# Replacements in a nanobody directed at a bacterial sulfur carrier protein

The target is a bacterial sulfur carrier protein: MSEQEKVKVVLRRQEWEVEPGMTAKQLLQHLGLNPQSYLVTVNGELVSEDTRLQPGDFVRLVAVISGGRD

The starting nanobody, numbered sequentially along its chain, is: QVQLVESGGGSVQAGGSLRLSCAASGSTSSIKVMGWFRQAPGKEREGVAALASDGLITYYANSVKGRFTVSLDNAKNTVYLQMNSLKPEDTALYYCAANTRPPAFMDDPEKYDYWGQGTQVTVSA

A model of the two together, with the target as the first chain:
């Protein structure tokens, strides 16, 4: 019998523990964040919104800045 | 309208444990986040731990990670705070709070719509 390791999620200085199994898109939706406004990295690699989060993953969310690039 | 009632506070020696409970009643179906804040004399109210109502997302302040556990019993609309390895600096008035919108920041007291009366926790050396 083993314990399920949580997913650690970071946005700027904010940090959460999240149950594994949801997708990156579902994570953003649960946090109340617009999926089109954030990039998701898992263990340092950019992932698609359909990527499922696994036990022990480290997830960083990065806001997409618009209007300043043009 | 939501009512929050805390219980479980008290006095304990350093290294001890306490379990706080917060029962929610009223229009509880709209609650998205429940959590715990604390305020020591002369200090600002700070977030301690919080949990999304679906149980999938949890927040802990750095000062309590590994020592405190927040959990939720949805059947009873009750959130718990298990406090282990208590230290004198944990002495504070502990408040239960609830929010009806999922906040990006669960530690921000201005995001919470409902508050309990507070329960005192005192940890002696």

All structures and changes in binding described here are computed from predicted interfaces, and none is measured.

1. The replacement P103S, in CDR3 of the starting nanobody, is predicted to strengthen binding greatly. The binder's Pro103 only grazes target Leu31, and serine is hardly more engaged, lying lightly against target His30, Leu31 and Gly32. The larger changes are nearby: binder Ala104 and Met106 now rest against target Trp16, while binder Pro102 eases away from target Gly32. Proline restricts the backbone, so its removal may let the loop settle against the broad, nonpolar tryptophan ring. This mutant becomes the current lead.

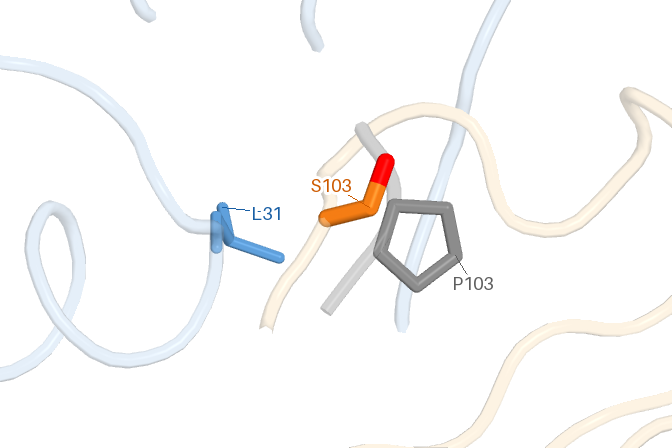
P103S is shown near target Leu31, with the old side chain in gray, the new one in orange and the target in blue. Each close-up shows one of several predicted models, with close polar atoms joined by dashes; only those that persist from model to model count as bonds in the text.

2. The mutant L56F/D107N is predicted to bind much more weakly than the current lead. In CDR2, Phe56 keeps the contacts of leucine, with a backbone hydrogen bond to target Glu19 and packing against target Glu19 and Met22. In CDR3, the hydrogen bond from Asp107 to target Gln14 dwindles to a slight touch with asparagine. That lost bond and the bulkier ring at position 56 may each contribute, but the contacts do not clearly account for so large a loss. Neither replacement is kept.

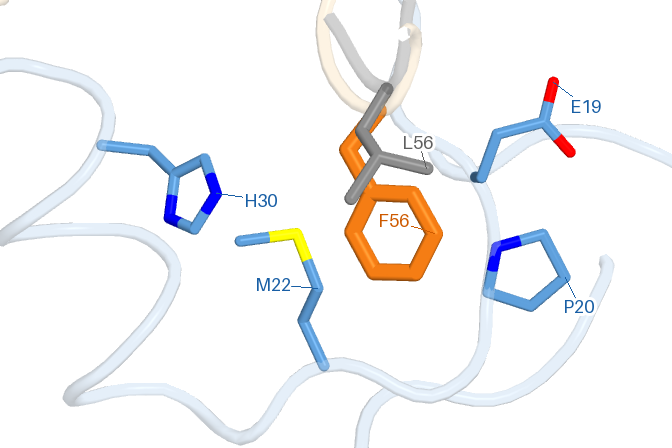
L56F is shown with target Glu19, Pro20, Met22 and His30.

3. With L56Y/A104W, the calculation gives a large predicted loss. In the current lead, binder Leu56 lies against target Glu19 and Met22, while binder Ala104 nestles among target Trp16, Leu31 and Leu33 and makes a backbone hydrogen bond to Leu31. The mutant cannot be placed reliably on the target, so its own contacts are unknown. Tryptophan may be too large for the space around position 104, although the tyrosine could also be responsible. The current lead stands.

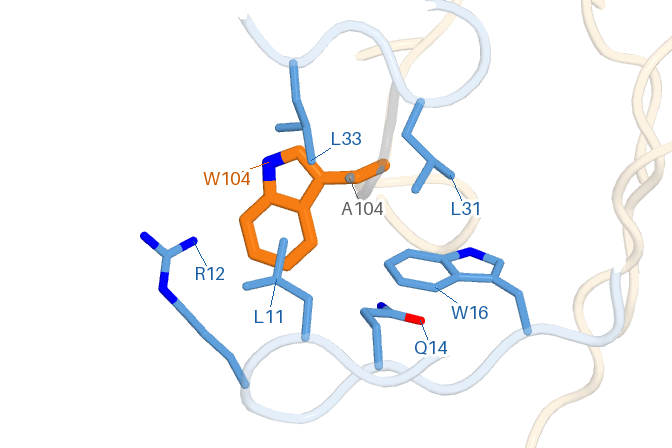
A104W is shown with target Leu11, Arg12, Gln14, Trp16, Leu31 and Leu33.

4. The pair A52N/F105L is favored by the calculation. In CDR2, Ala52 has no persistent contact with the target, whereas the longer, polar asparagine just reaches target His30. In CDR3, leucine brushes target Gln14 much as phenylalanine does. Such small differences at the rim of the interface do not explain the predicted gain, and neither replacement can be credited separately. Both are carried forward in the current lead.

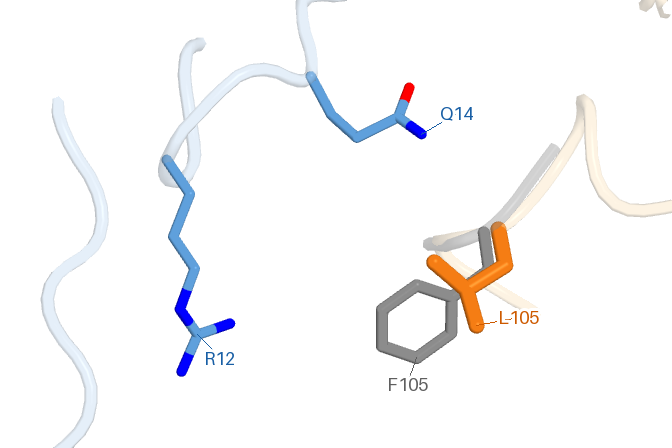
F105L is shown with target Arg12 and Gln14.

5. The modelled interaction gets much weaker with D54H/P102Y/A104Q. In CDR2, His54 lies against target His30 without the hydrogen bond that aspartate makes. In CDR3, Tyr102 gives up the light contacts of proline with target Gln29 through Gly32. Binder Gln104 still meets target Trp16 and Leu33, but loses both the packing and the backbone hydrogen bond with target Leu31. New contacts appear from binder Leu56 to target His30 and from binder Ser103 to target Leu31, along with a backbone hydrogen bond between binder Leu105 and target Gln14, yet they evidently do not compensate. One possibility is that exchanging Pro102 for a large aromatic residue shifts the loop, though no replacement is isolated here. The set is discarded.

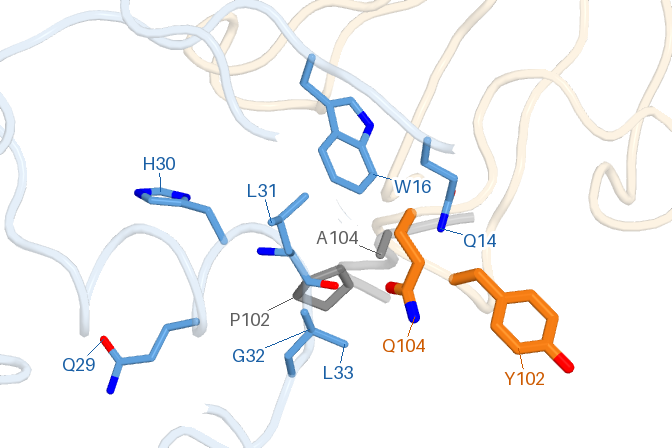
A104Q and P102Y are shown with target Gln14, Trp16 and the stretch from Gln29 to Leu33.

6. L56N/T58D/P102A is strongly disfavored by the calculation, and no dependable structure of the complex emerges. In the current lead, binder Leu56 and Thr58 hydrogen-bond through their backbones to Glu19 and Glu17 along the edge of a target strand, and Thr58 adds a further bond to the Glu17 backbone. Aspartate at position 58 would put a negative charge beside an acidic part of the target, a plausible source of repulsion. The mutant also makes position 56 polar and removes the rigid Pro102 from CDR3, so the cause remains uncertain. The current lead is retained.

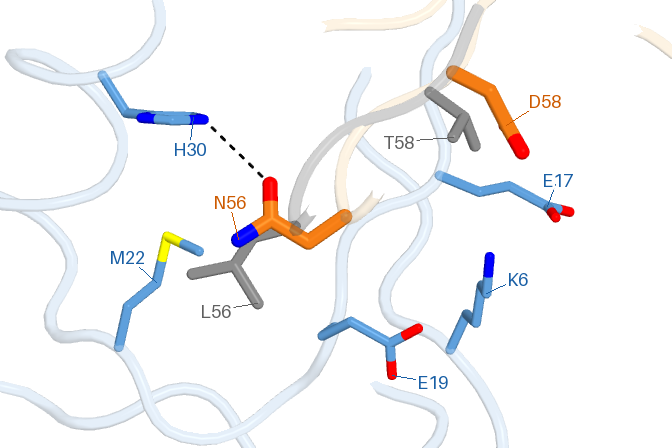
L56N and T58D are shown with target Lys6, Glu17, Glu19, Met22 and His30.

7. A large predicted loss accompanies N52R/I57R/S103N. Binder Asn52 and Ser103 make only glancing contacts in the current lead, but Ile57 of CDR2 fits against target Trp16, Val18, His30 and Leu31. This largely nonpolar patch suits a hydrocarbon side chain, whereas arginine is long and charged and is costly to remove from water. That mismatch is a likely contributor, although the mutant's binding geometry is too uncertain to confirm it or to clear the other replacements. None is carried forward.

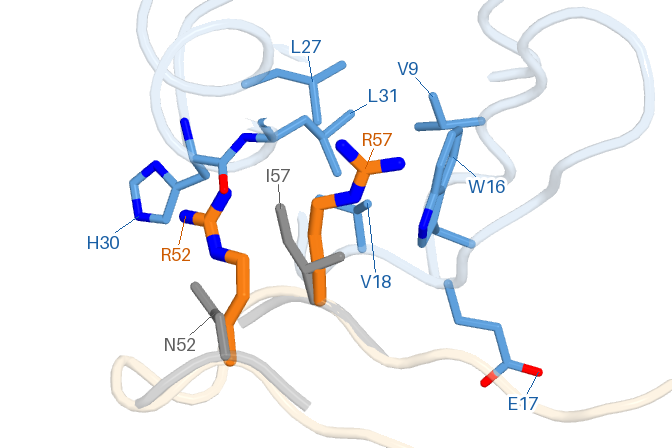
I57R and N52R are shown with the mutant superimposed on the earlier design's pose, near target residues including Trp16, Val18, His30 and Leu31.

8. The exchange L56I/I57L is predicted to weaken binding sharply. These CDR2 replacements preserve size and nonpolar character, yet the model no longer settles on a trustworthy arrangement of the complex. Isoleucine branches next to the backbone and leucine one carbon farther out, so the two fill space differently. The patch around target Trp16, Val18 and Leu31 may require the shape of binder Ile57, or early branching at position 56 may disturb the backbone pairing with target Glu19. The current lead is unchanged.

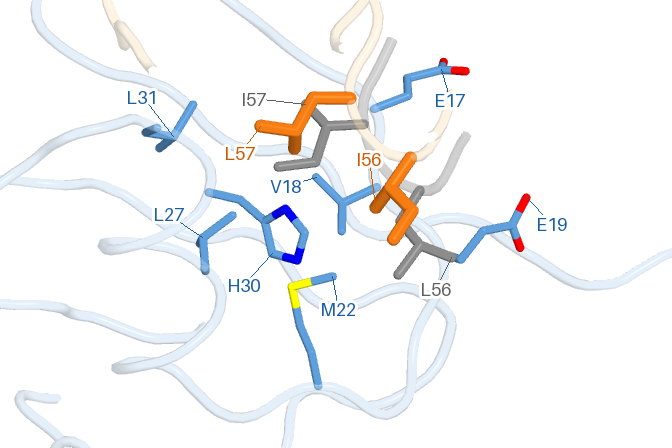
I57L and L56I are shown with target Glu17, Val18, Glu19, Met22, Leu27, His30 and Leu31.

9. The mutant N52D/I57K is predicted to bind far more weakly. Aspartate introduces a charge where binder Asn52 skims target His30, and lysine introduces another where binder Ile57 meets the nonpolar patch. The calculation yields no credible placement from which to read new contacts. The resemblance to mutant 7 suggests that position 57 tolerates a charged side chain poorly, although position 52 changes in both cases. Both replacements are dropped.

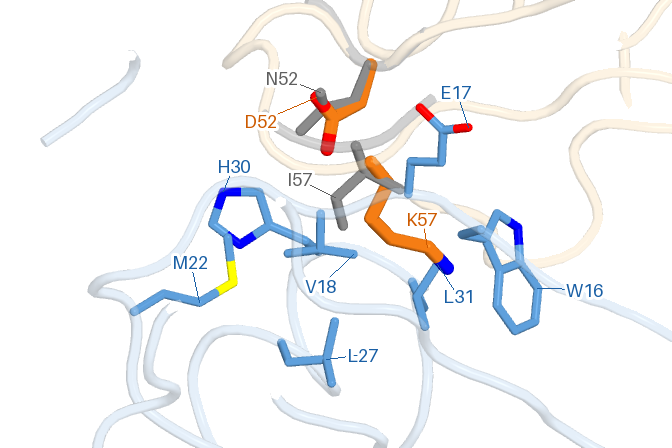
I57K and N52D are shown with the mutant superimposed on the earlier design's pose, near target residues including Trp16, Val18, His30 and Leu31.

10. With L56G alone, the modelled interaction gets weaker. Glycine preserves the backbone hydrogen bond to target Glu19, but has no side chain to lay against target Glu19 and Met22. The nearby bond between binder Asp54 and target His30 also disappears. It seems that the backbone pairing is not the whole contribution of this position: a side chain covers target surface, and glycine's flexibility may also loosen CDR2. Leu56 stays in the current lead.

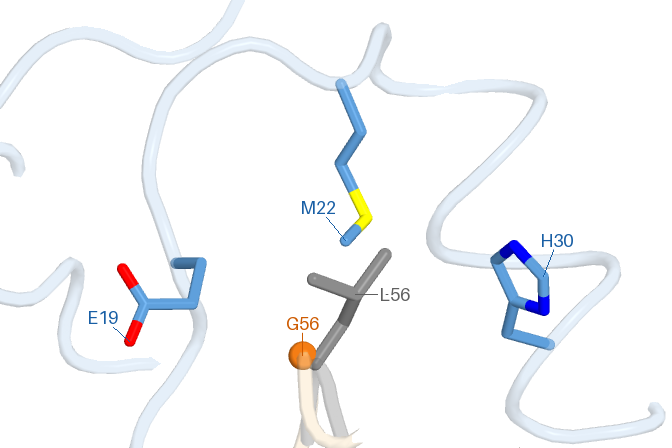
L56G is shown with target Glu19, Met22 and His30.

11. The replacement N52S leaves predicted binding essentially unchanged. Serine, like asparagine, makes only marginal contact with target His30. Both side chains are small, polar and uncharged, and this peripheral CDR2 position appears to accept either. The current lead keeps Asn52.

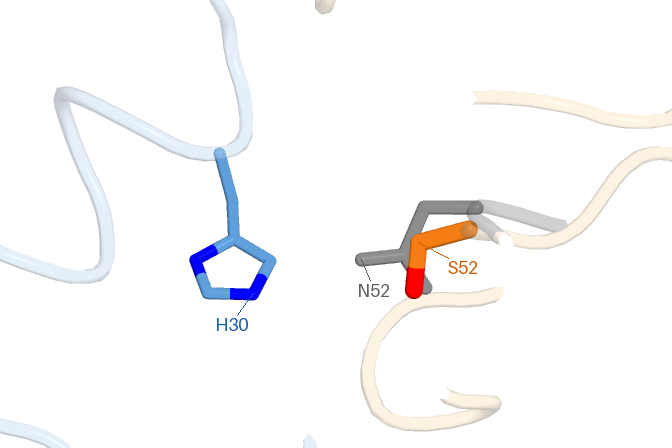
N52S is shown beside target His30.

12. L56S/S103I is predicted to weaken binding. Binder Ser56 keeps its backbone bond and packing with target Glu19, but no longer reaches target Met22. In CDR3, Ile103 retains only a faint contact with target Leu31. Binder Pro102 moves against target Gly32, while the contact of binder Ala104 with target Trp16 and the bond from binder Asp54 to target His30 are lost. The short side chain at 56 recalls mutant 10, and the branched residue at 103 may partly undo the loop adjustment seen in mutant 1. Either could contribute, and the pair is not kept.

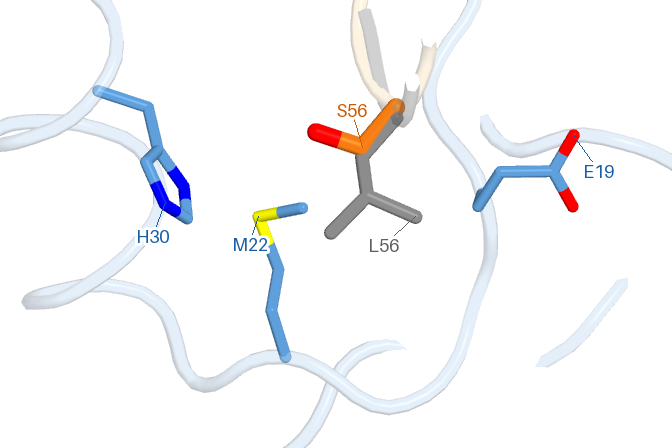
L56S is shown with target Glu19, Met22 and His30.

13. The CDR3 mutant N99L/A104Q/L105Y is predicted to bind more tightly. Position 99 has no lasting target contact as either residue, and Tyr105 skims target Gln14 as leucine does. Binder Gln104 keeps the packing against target Trp16 and Leu33 and the backbone bond to target Leu31. It gives up alanine's packing against Leu31, but adds a hydrogen bond with target Gln14 that involves the backbone. Meanwhile, binder Asp107 loses its own bond to Gln14. Glutamine may suit this site because its methylene groups can lie against nonpolar residues while its amide remains free to hydrogen-bond. The credit cannot be assigned to it alone, however, and its presence in mutant 5 shows that its surroundings matter. All three replacements enter the current lead.

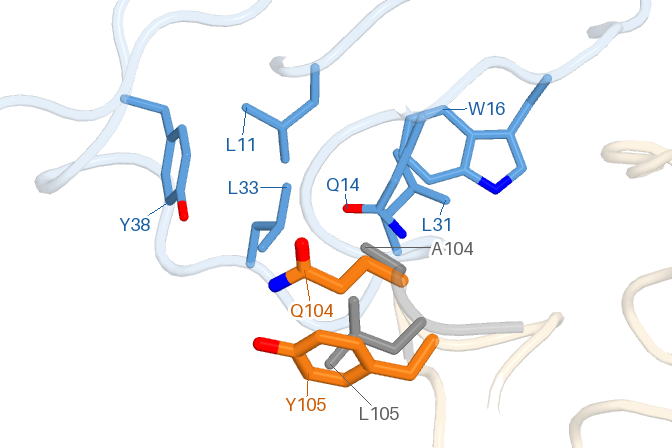
A104Q and L105Y are shown with target Leu11, Gln14, Trp16, Leu31, Leu33 and Tyr38.

14. The calculation is about neutral toward D54A/L56N. Binder Ala54 cannot make the hydrogen bond to target His30 and only brushes it. Binder Asn56, close to leucine in size, retains the backbone bond to target Glu19 and the contacts with target Glu19 and Met22. Position 56 may therefore depend more on reach and shape than on nonpolar character, and the Asp54 bond appears dispensable here. The result also suggests that L56N is not the main cause of the predicted loss in mutant 6. The current lead remains as it is.

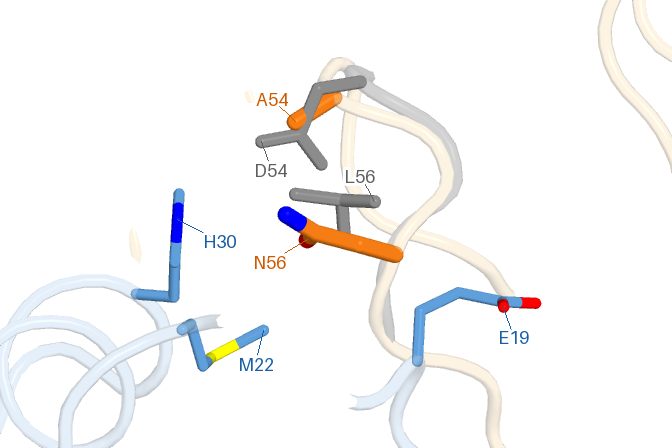
L56N and D54A are shown with target Glu19, Met22 and His30.

15. M106F produces no appreciable change in predicted binding. In CDR3, Met106 lies against target Trp16, and phenylalanine keeps that contact while extending to target Leu31. Both side chains suit a nonpolar surface, but an added contact need not bring a net gain, perhaps because the flexible methionine already fits well. Met106 is retained.

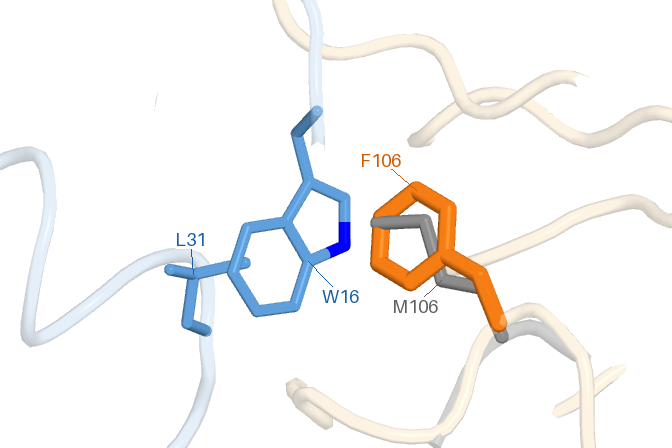
M106F is shown with target Trp16 and Leu31.

16. With D54Y, the modelled interaction stays about as strong. The tyrosine in CDR2 rests against target His30, taking the place of aspartate's hydrogen bond. Binder Thr58 also loses its additional bond to the backbone of target Glu17, though the pairing between their backbones persists. The new packing may offset these losses, and together with mutant 14 the result points to a tolerant position. The current lead keeps Asp54.

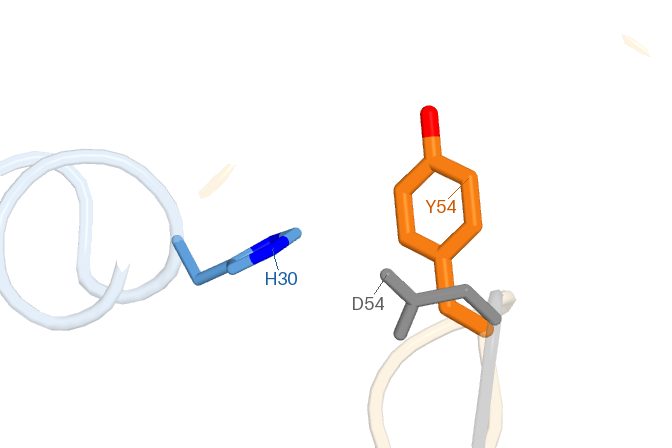
D54Y is shown beside target His30.

The best design overall is mutant 13, which differs from the start by A52N/N99L/P103S/A104Q/F105Y. It is predicted to bind much more tightly than the starting nanobody, and its interface is modelled with confidence.

Its sequence is: QVQLVESGGGSVQAGGSLRLSCAASGSTSSIKVMGWFRQAPGKEREGVAALNSDGLITYYANSVKGRFTVSLDNAKNTVYLQMNSLKPEDTALYYCAALTRPSQYMDDPEKYDYWGQGTQVTVSA

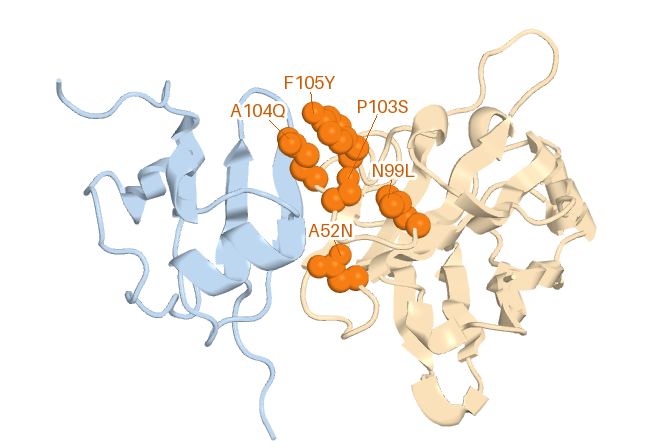
The whole final complex is shown with the target in pale blue, the binder in pale orange and the side chains that differ from the start as orange spheres.

For this target, the predictions favor a binder that pairs with the exposed strand edge and covers the neighboring nonpolar patch. The backbones of binder Leu56 and Thr58 bond to target Glu19 and Glu17. Beside them, framework Tyr60 lies against target Glu17 and framework Lys65 forms a salt bridge with target Glu15, although neither framework residue is varied here. Binder position 56 appears to need a medium-sized side chain that reaches target Met22, such as leucine or asparagine. Position 57 is best left as isoleucine, fitted against target Trp16, Val18, His30 and Leu31.

In CDR3, the calculation favors serine over proline at 103, apparently because it lets the loop reach target Trp16. It accommodates glutamine at 104 when the backbone bond to target Leu31 is preserved, and a large nonpolar side chain, methionine or phenylalanine, at 106. Binder positions 52 and 54 offer some latitude, with asparagine or serine accepted at 52 and aspartate, alanine or tyrosine at 54.

The predictions argue directly against glycine at binder position 56. They also caution against serine, isoleucine or an aromatic ring there, a charged residue or leucine at 57, aspartate at 58, removal of Pro102, isoleucine at 103 and tryptophan at 104. These last warnings are less certain, since each comes from mutants in which several residues change together.